# Design review: a nanobody against bacterial single-stranded DNA-binding protein

Target, a bacterial single-stranded DNA-binding protein (possibly one domain of it): MNNVITNANGVKVKVRVYDIGDGEVDRYTIICVSDKGKDSSGLVYYPVFACSENPFHPQGIGIYVGDYYPYRRHSYDFGKRVKDLASLPEEVIKYIKIITT

Starting nanobody, numbered sequentially along the chain rather than by an antibody scheme: QVQLQESGGGLVQPGGSLRLSCAASGRTFNILAMSWFRQAPGKEREFVATAFWPGDITFYADSVQGRFTVSRDNAKNTVYLQMNSLKPEDTAVYYCAIWGKYNRSREPDYWGQGTQVTVSS

Structure prediction before any mutation:
Amino acid sequence: MNNVITNANGVKVKVRVYDIGDGEVDRYTIICVSDKGKDSSGLVYYPVFACSENPFHPQGIGIYVGDYYPYRRHSYDFGKRVKDLASLPEEVIKYIKIITT
Amino acid sequence: QVQLQESGGGLVQPGGSLRLSCAASGRTFNILAMSWFRQAPGKEREFVATAFWPGDITFYADSVQGRFTVSRDNAKNTVYLQMNSLKPEDTAVYYCAIWGKYNRSREPDYWGQGTQVTVSS
Repeated sequence: MNNVITNANGVKVKVRVYDIGDGEVDRYTIICVSDKGKDSSGLVYYPVFACSENPFHPQGIGIYVGDYYPYRRHSYDFGKRVKDLASLPEEVIKYIKIITT
Repeated sequence: QVQLQESGGGLVQPGGSLRLSCAASGRTFNILAMSWFRQAPGKEREFVATAFWPGDITFYADSVQGRFTVSRDNAKNTVYLQMNSLKPEDTAVYYCAIWGKYNRSREPDYWGQGTQVTVSS
């Protein structure tokens, strides 16, 4: 299920967050479900970001990693679905609120 | 195509203060953050501070925490670095840099040309 969060502009948005585990620079994967796009063929996609536990540190800063197409089979392992956003590090929550604006 | 214009560098005595400015122009939408870096002679460039968009989120290197304050003026796409209690070891060329929201790397997308700060004992 998509998680709802209030972004930094006060707008409610939906995200899906995954955690691939400790020690990874791209530990968290954030699919921005409310920020959908449409490619030249008319297919819907969502922007995907990845970050560390401290996404405001320049060595762990969040990056755009590409797009997620919901009807495609993905072989990439994002890790475990985070069902409760409150369990994330506070800095990661803040980062999600910024990138979803 | 973003252009960065730094200003405010100069010569100052230890314990003094300076305020640096960096104005962004051109295609300035989708900016995630604006950062300050510095490079002293014979040393590698090091991170100083970042201001993120939107919100009041900032991040500082340990060496400047409590002495430097980064702030921004969103109407002017400008970031400031207030440097207080300056020490000789703060002597460096200070660079402004921009992180785009859709940056695929952990390097800034655009760099300014730098402004010299000299703290003489």

All structures and outcomes here are computational predictions, not laboratory measurements.

## 1. W53Y and R106Y

With W53Y in CDR2 and R106Y in CDR3, predicted affinity falls. In the starting design, binder Arg106 lies against target Val25, Ile61 and Ile63, forms a salt bridge with Asp26 and hydrogen-bonds to the Ile61 backbone. Tyrosine keeps only the packing on Val25 and Ile63. Binder residue 53 just grazes the target in either form, so the lost charge pairing and hydrogen bond are the likelier cause. The starting design remains the running best.

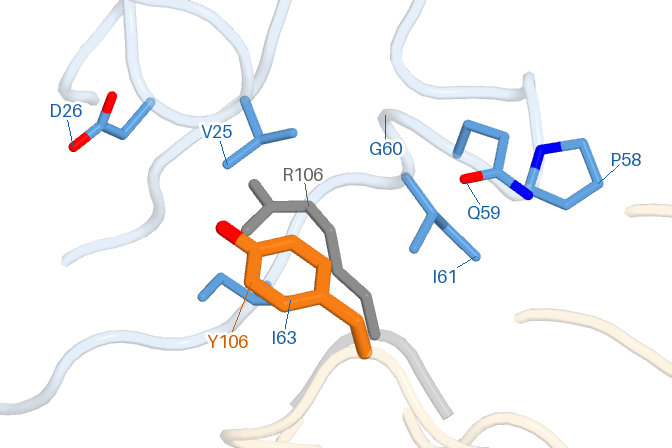
R106Y near target Val25, Asp26, Ile61 and Ile63, with the old side chain gray, the new one orange and target residues blue. Only one of the repeated predictions is pictured each time, with dashes for its possible hydrogen bonds; the text follows the consensus of the predictions, so the two can differ.

## 2. I57R, F59Y and R106S

Combining I57R and F59Y in CDR2 with R106S gives a large predicted loss. Binder Ile57 ordinarily rests on target Phe56 and Lys94, while binder Phe59 covers target Phe56, His57 and Pro58. The variant cannot be placed reliably, so its contacts are unknown. An arginine near target Lys94 could be repelled, and serine has neither the reach nor the charge of Arg106.

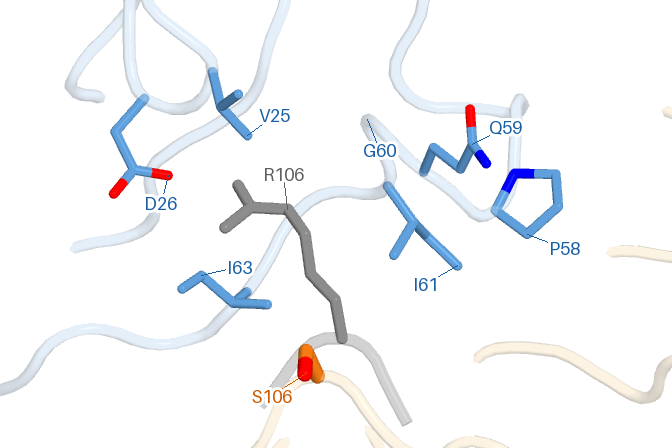
R106S overlaid on the starting pose, near target Val25, Asp26, Ile61 and Ile63.

## 3. F52L and R104T

The variant carrying F52L in CDR2 and R104T in CDR3 scores far below the running best. Binder Phe52 spans target Phe56 and Ile61, whereas leucine keeps Phe56 but trades Ile61 for Ile98. Binder residue 104 contacts target Tyr64 as either arginine or threonine. Elsewhere, target Pro58 loses binder Phe59 and gains framework Phe37. Reduced coverage of Ile61 may contribute, but these modest shifts do not clearly explain so large a drop.

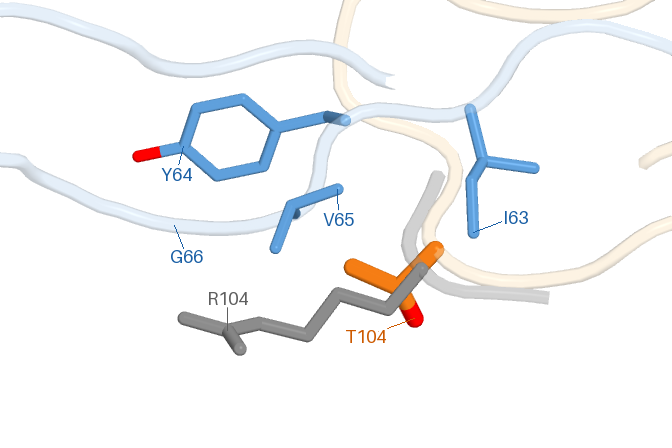
R104T beside target Ile63, Tyr64, Val65 and Gly66.

## 4. L32W and R106Q

Predicted affinity decreases sharply with L32W in CDR1 and R106Q in CDR3. Binder Leu32 only brushes target Tyr95 and Ile98, both in a helix, and the variant has no dependable pose. Tryptophan may be too bulky there, while neutral glutamine cannot reproduce the salt bridge to target Asp26. Either mutation could be responsible.

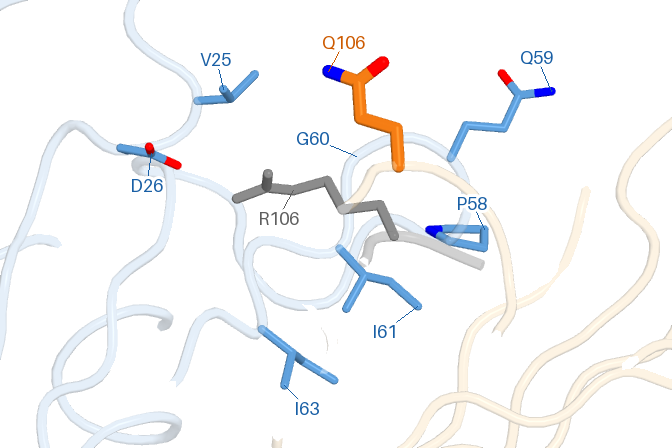
R106Q with target Val25, Asp26, Ile61 and Ile63.

## 5. F52Y and K101L

Together, F52Y in CDR2 and K101L in CDR3 are expected to reduce affinity greatly. Binder Lys101 lies along target Phe49 and Ile99 and hydrogen-bonds to the backbone of target Ile99 and Thr101. A leucine side chain cannot donate those bonds, and tyrosine at binder position 52 brings a hydroxyl toward nonpolar target Phe56 and Ile61. Both explanations are inferences, since the variant's binding mode is unresolved.

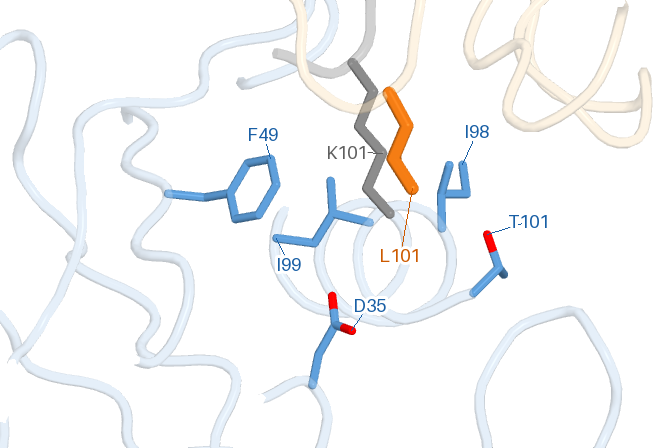
K101L among target Phe49, Ile98, Ile99 and Thr101.

## 6. L32I and F52N

With L32I in CDR1 and F52N in CDR2, predicted affinity rises. Where binder Leu32 skimmed the helix, Ile32 sits against target Tyr95 and Ile98 and also reaches Ile61. The smaller binder Asn52 keeps target Phe56 and releases Ile61. Binder Asp56 gains packing and a salt bridge with target Lys94, and binder Ile57 adds target Glu91, although binder Phe59 loses target Pro58.

Plausibly, the beta-branched isoleucine takes over the hydrophobic contact with Ile61 while reduced bulk at position 52 lets CDR2 settle against the helix. The two contributions cannot be separated, and both mutations carry forward in the new running best.

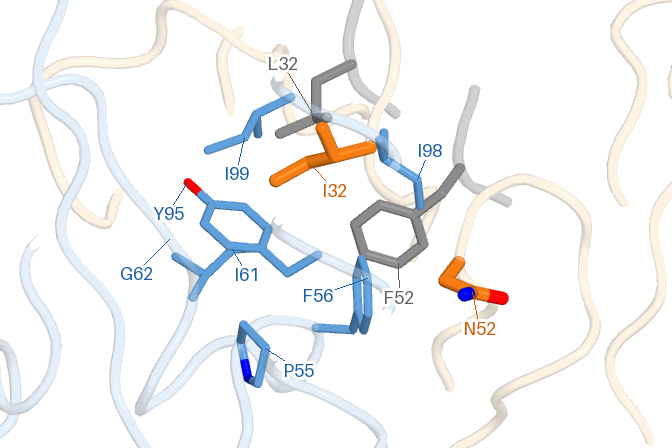
L32I and F52N with target Phe56, Ile61, Tyr95 and Ile98.

## 7. I57F and Y102Q

Adding I57F in CDR2 and Y102Q in CDR3 produces a large predicted loss. In the running best, binder Ile57 fits against target Phe56, Glu91 and Lys94, and binder Tyr102 meets the target strand residues Phe49 and Tyr64. No trustworthy complex emerges for the variant. Phenylalanine may crowd the first site, and glutamine gives up a broad ring face suited to two aromatic neighbours.

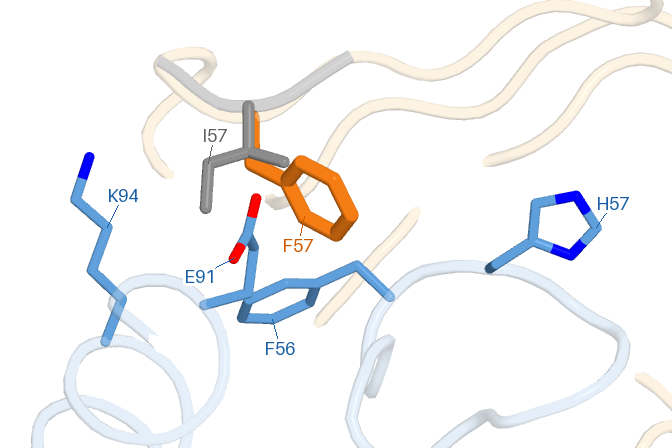
I57F overlaid on the running best's pose, near target Phe56, His57, Glu91 and Lys94.

## 8. D56R and K101I

D56R in CDR2 and K101I in CDR3 leave the design scoring far below the running best. The first mutation puts a positive charge where binder Asp56 pairs with target Lys94. The second removes the binder amine that can hydrogen-bond to the backbone of target Ile99 and Thr101. The new geometry is uncertain, but charge repulsion and lost hydrogen bonds are both reasonable suspects.

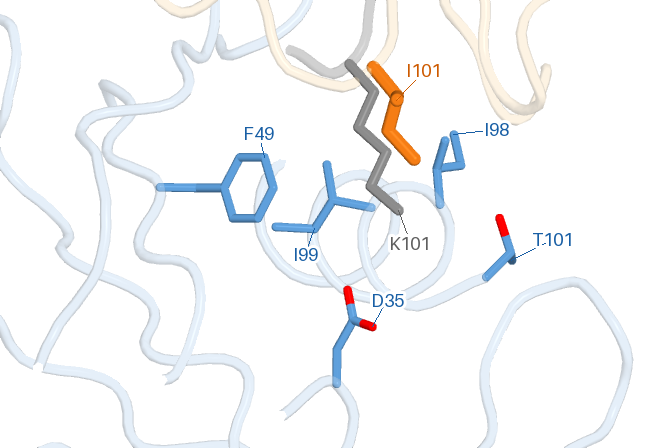
K101I overlaid on the running best's pose, near target Phe49, Ile99 and Thr101.

## 9. I31H and Y102I

When I31H in CDR1 is paired with Y102I in CDR3, predicted affinity falls steeply. Binder Ile31 makes only glancing contact with target Ile98, whereas binder Tyr102 engages target Phe49 and Tyr64. This suggests that a branched aliphatic group is a poor stand-in for the ring. The variant has no reliable placement, however, and the histidine may share the blame.

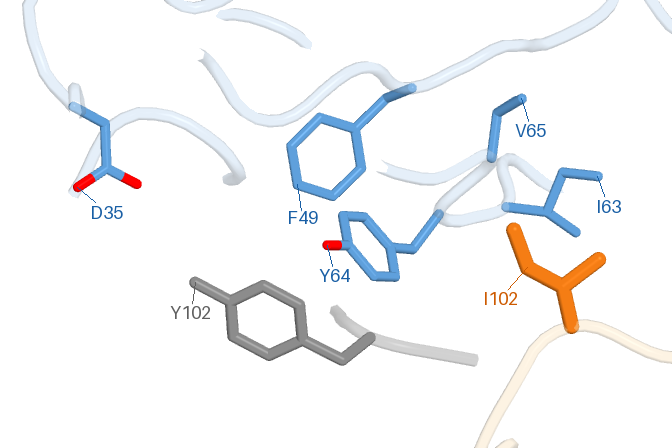
Y102I overlaid on the running best's pose, near target Phe49 and Tyr64.

## 10. Y102H and R104L

Two CDR3 mutations, Y102H and R104L, are expected to reduce affinity substantially. Both original binder residues lean on target Tyr64, and Tyr102 also covers target Phe49. Histidine offers a smaller, more polar ring, and leucine lacks arginine's length and flat charged tip. The modelled complex is too uncertain to read, but the pair may loosen the hold on Tyr64 at two points.

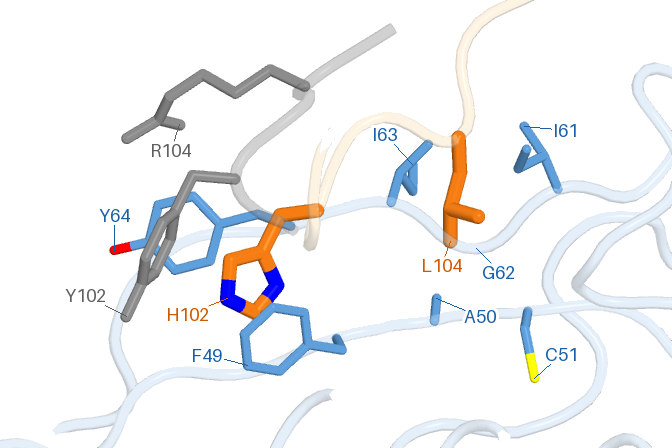
Y102H and R104L overlaid on the running best's pose, near target Phe49, Ile63 and Tyr64.

## 11. N52R and R106K

This step tries N52R in CDR2 with R106K in CDR3, and the predicted loss is large. Binder Asn52 sits against target Phe56, where a long, charged arginine may not fit. Lysine preserves the charge at binder position 106 but lacks the forked guanidinium, which may be needed to engage target Asp26 and the backbone together. Without a credible pose or separate mutations, neither explanation is established.

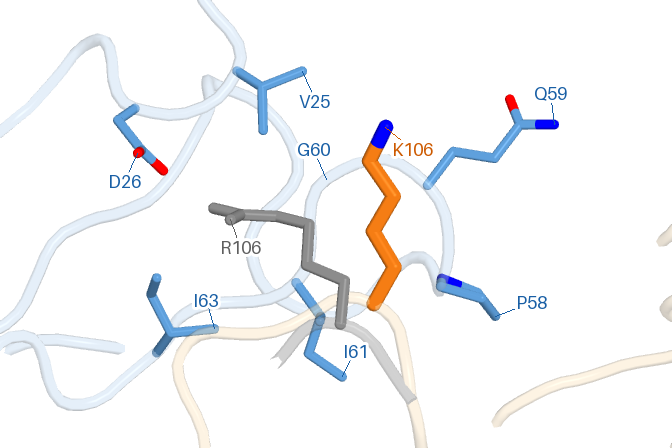
R106K overlaid on the running best's pose, near target Val25, Asp26, Ile61 and Ile63.

## 12. W99M and Y102M

Predicted affinity decreases greatly with W99M and Y102M, both in CDR3. Binder Trp99 covers the target loop residues Pro58 and Ile61, and binder Tyr102 covers target Phe49 and Tyr64. Methionine is hydrophobic but narrow and flexible, so it probably cannot replace these rigid, flat surfaces. The prediction settles on no clear complex, and the step 6 design remains the running best.

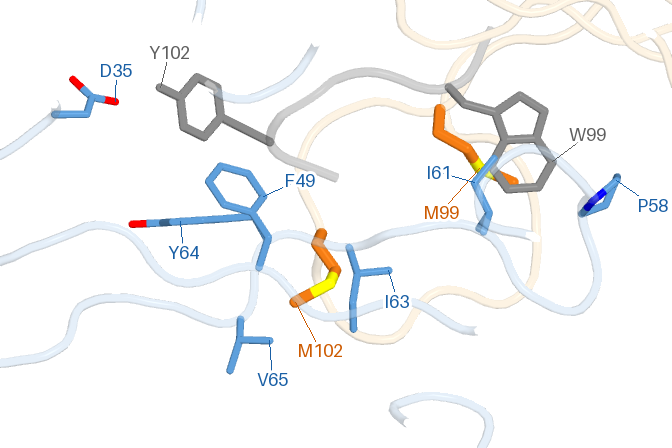
W99M and Y102M overlaid on the running best's pose, near target Phe49, Pro58, Ile61 and Tyr64.

## 13. F29S and S105R

With F29S in CDR1 and S105R in CDR3, the design scores above the running best. Binder residue 29 has no persistent target contact in either form, and residue 105 only skims target Ile63 before and after. The one new contact lies elsewhere, between binder Phe59 and target Asn54. An indirect effect on loop shape is possible, but the contacts do not explain the result. Both mutations carry forward.

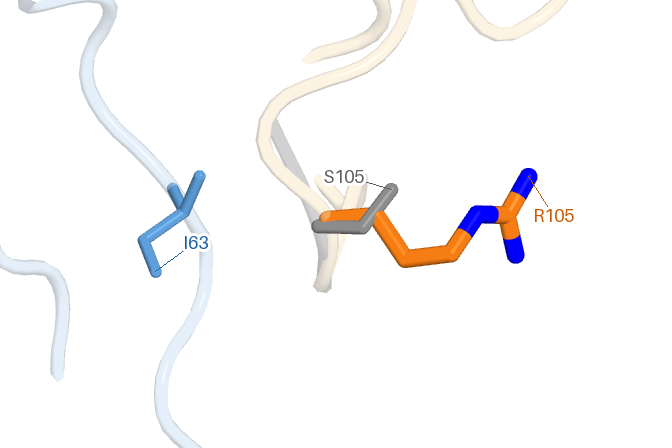
S105R beside target Ile63.

## 14. I31V, F59H and R105I

One mutation in each CDR, I31V, F59H and R105I, adds up to a predicted gain. Binder Phe59 contacts target Asn54, Phe56 and His57. Histidine keeps Asn54 and His57, gives up Phe56 and adds a hydrogen bond to target Glu91. Binder Thr50 also gains a hydrogen bond to the target Phe56 backbone. Binder residues 31 and 105 stay at the margins of target Ile98 and Ile63, respectively.

A ring that can both pack and donate a hydrogen bond seems to suit this partly polar site, though His59 is not tested alone. All three mutations enter the running best.

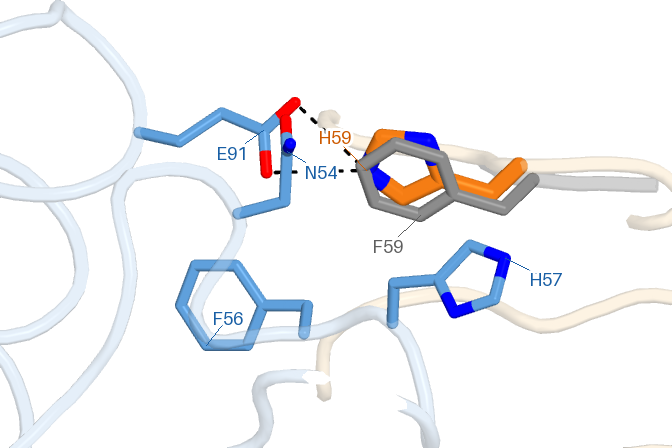
F59H with target Asn54, Phe56, His57 and Glu91.

## 15. N52F and W99H

The CDR2 reversion N52F, together with W99H in CDR3, makes predicted affinity fall sharply. Histidine offers target Pro58 and Ile61 much less nonpolar surface than binder Trp99 does. Phenylalanine at binder position 52 fits against target Phe56 in the starting design, but may now compete with binder Ile32 for target Ile61. The variant's pose is too doubtful to distinguish these possibilities, and neither mutation is kept.

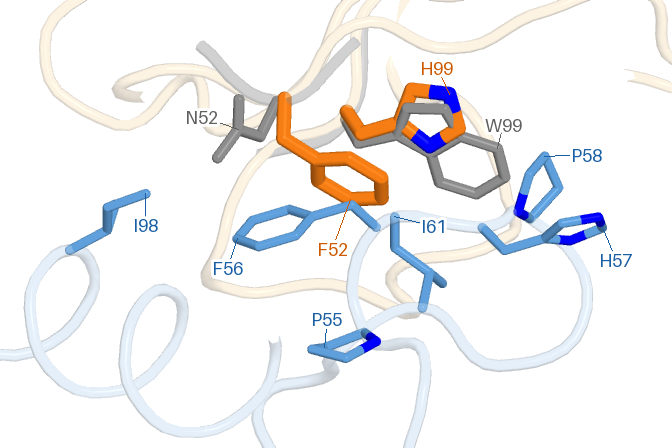
N52F and W99H overlaid on the running best's pose, near target Phe56, Pro58, Ile61 and Ile98.

## 16. T50F, H59Q and R104L

The combination of T50F and H59Q in CDR2 with R104L in CDR3 scores far below the running best. Binder Thr50 touches target Pro58 and hydrogen-bonds to the Phe56 backbone, and phenylalanine adds bulk while removing the hydroxyl. Glutamine might still bond to target Glu91 but lacks the ring of binder His59. Binder Arg104 lies on target Tyr64 and by now also hydrogen-bonds to the target Val65 backbone, which a leucine side chain cannot do. No dependable structure results, and any of the three could contribute.

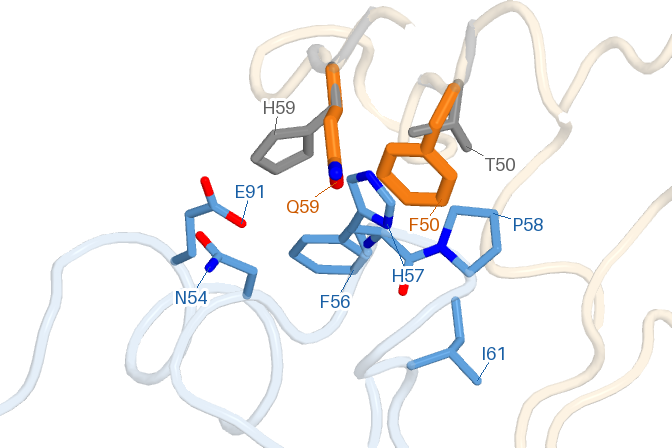
T50F and H59Q overlaid on the running best's pose, near target Asn54, Phe56, Pro58 and Glu91.

## The final design

The step 14 design is the best overall, with predicted affinity far above the start and a confidently modelled interface. Its net mutations are F29S, I31V, L32I, F52N, F59H and S105I.

Final sequence: QVQLQESGGGLVQPGGSLRLSCAASGRTSNVIAMSWFRQAPGKEREFVATANWPGDITHYADSVQGRFTVSRDNAKNTVYLQMNSLKPEDTAVYYCAIWGKYNRIREPDYWGQGTQVTVSS

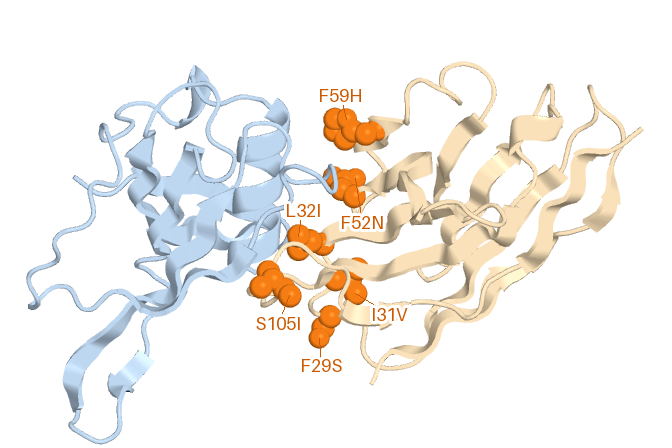
The whole final complex, with the target pale blue, the binder pale orange and side chains that differ from the start as orange spheres.

## What this target wants from a binder

The predictions favor keeping the aromatic and basic core of CDR3. Binder Trp99 supplies a broad ring for target Pro58 and Ile61, and binder Tyr102 supplies another for target Phe49 and Tyr64. Binder Arg106 pairs with target Asp26 and bonds to the backbone of target Val25 and Ile61. Binder Lys101 and Arg104 hydrogen-bond to the target backbone at Ile99 and Val65, respectively, while binder Asn103 pairs backbone to backbone with target Tyr64.

Outside CDR3, they favor a branched hydrophobic Ile32 against target Ile61, Tyr95 and Ile98, combined with a compact Asn52 on target Phe56. The binder's acidic Asp56 and aliphatic Ile57 meet the target helix at Lys94. Its Thr50 and His59 offer hydrogen bonds to the target's Phe56 backbone and Glu91, and framework Phe37 and Phe47 cover target Pro58. Binder positions 29, 31 and 105 make little or no contact and accept at least some substitution.

The predictions argue against shrinking the binder's rings at 99 and 102, replacing its basic residues at 101, 104 and 106, placing positive charge near target Lys94, or adding bulk at binder positions 32, 50, 52 and 57. Every step changes several residues together, so these single-position preferences remain inferences.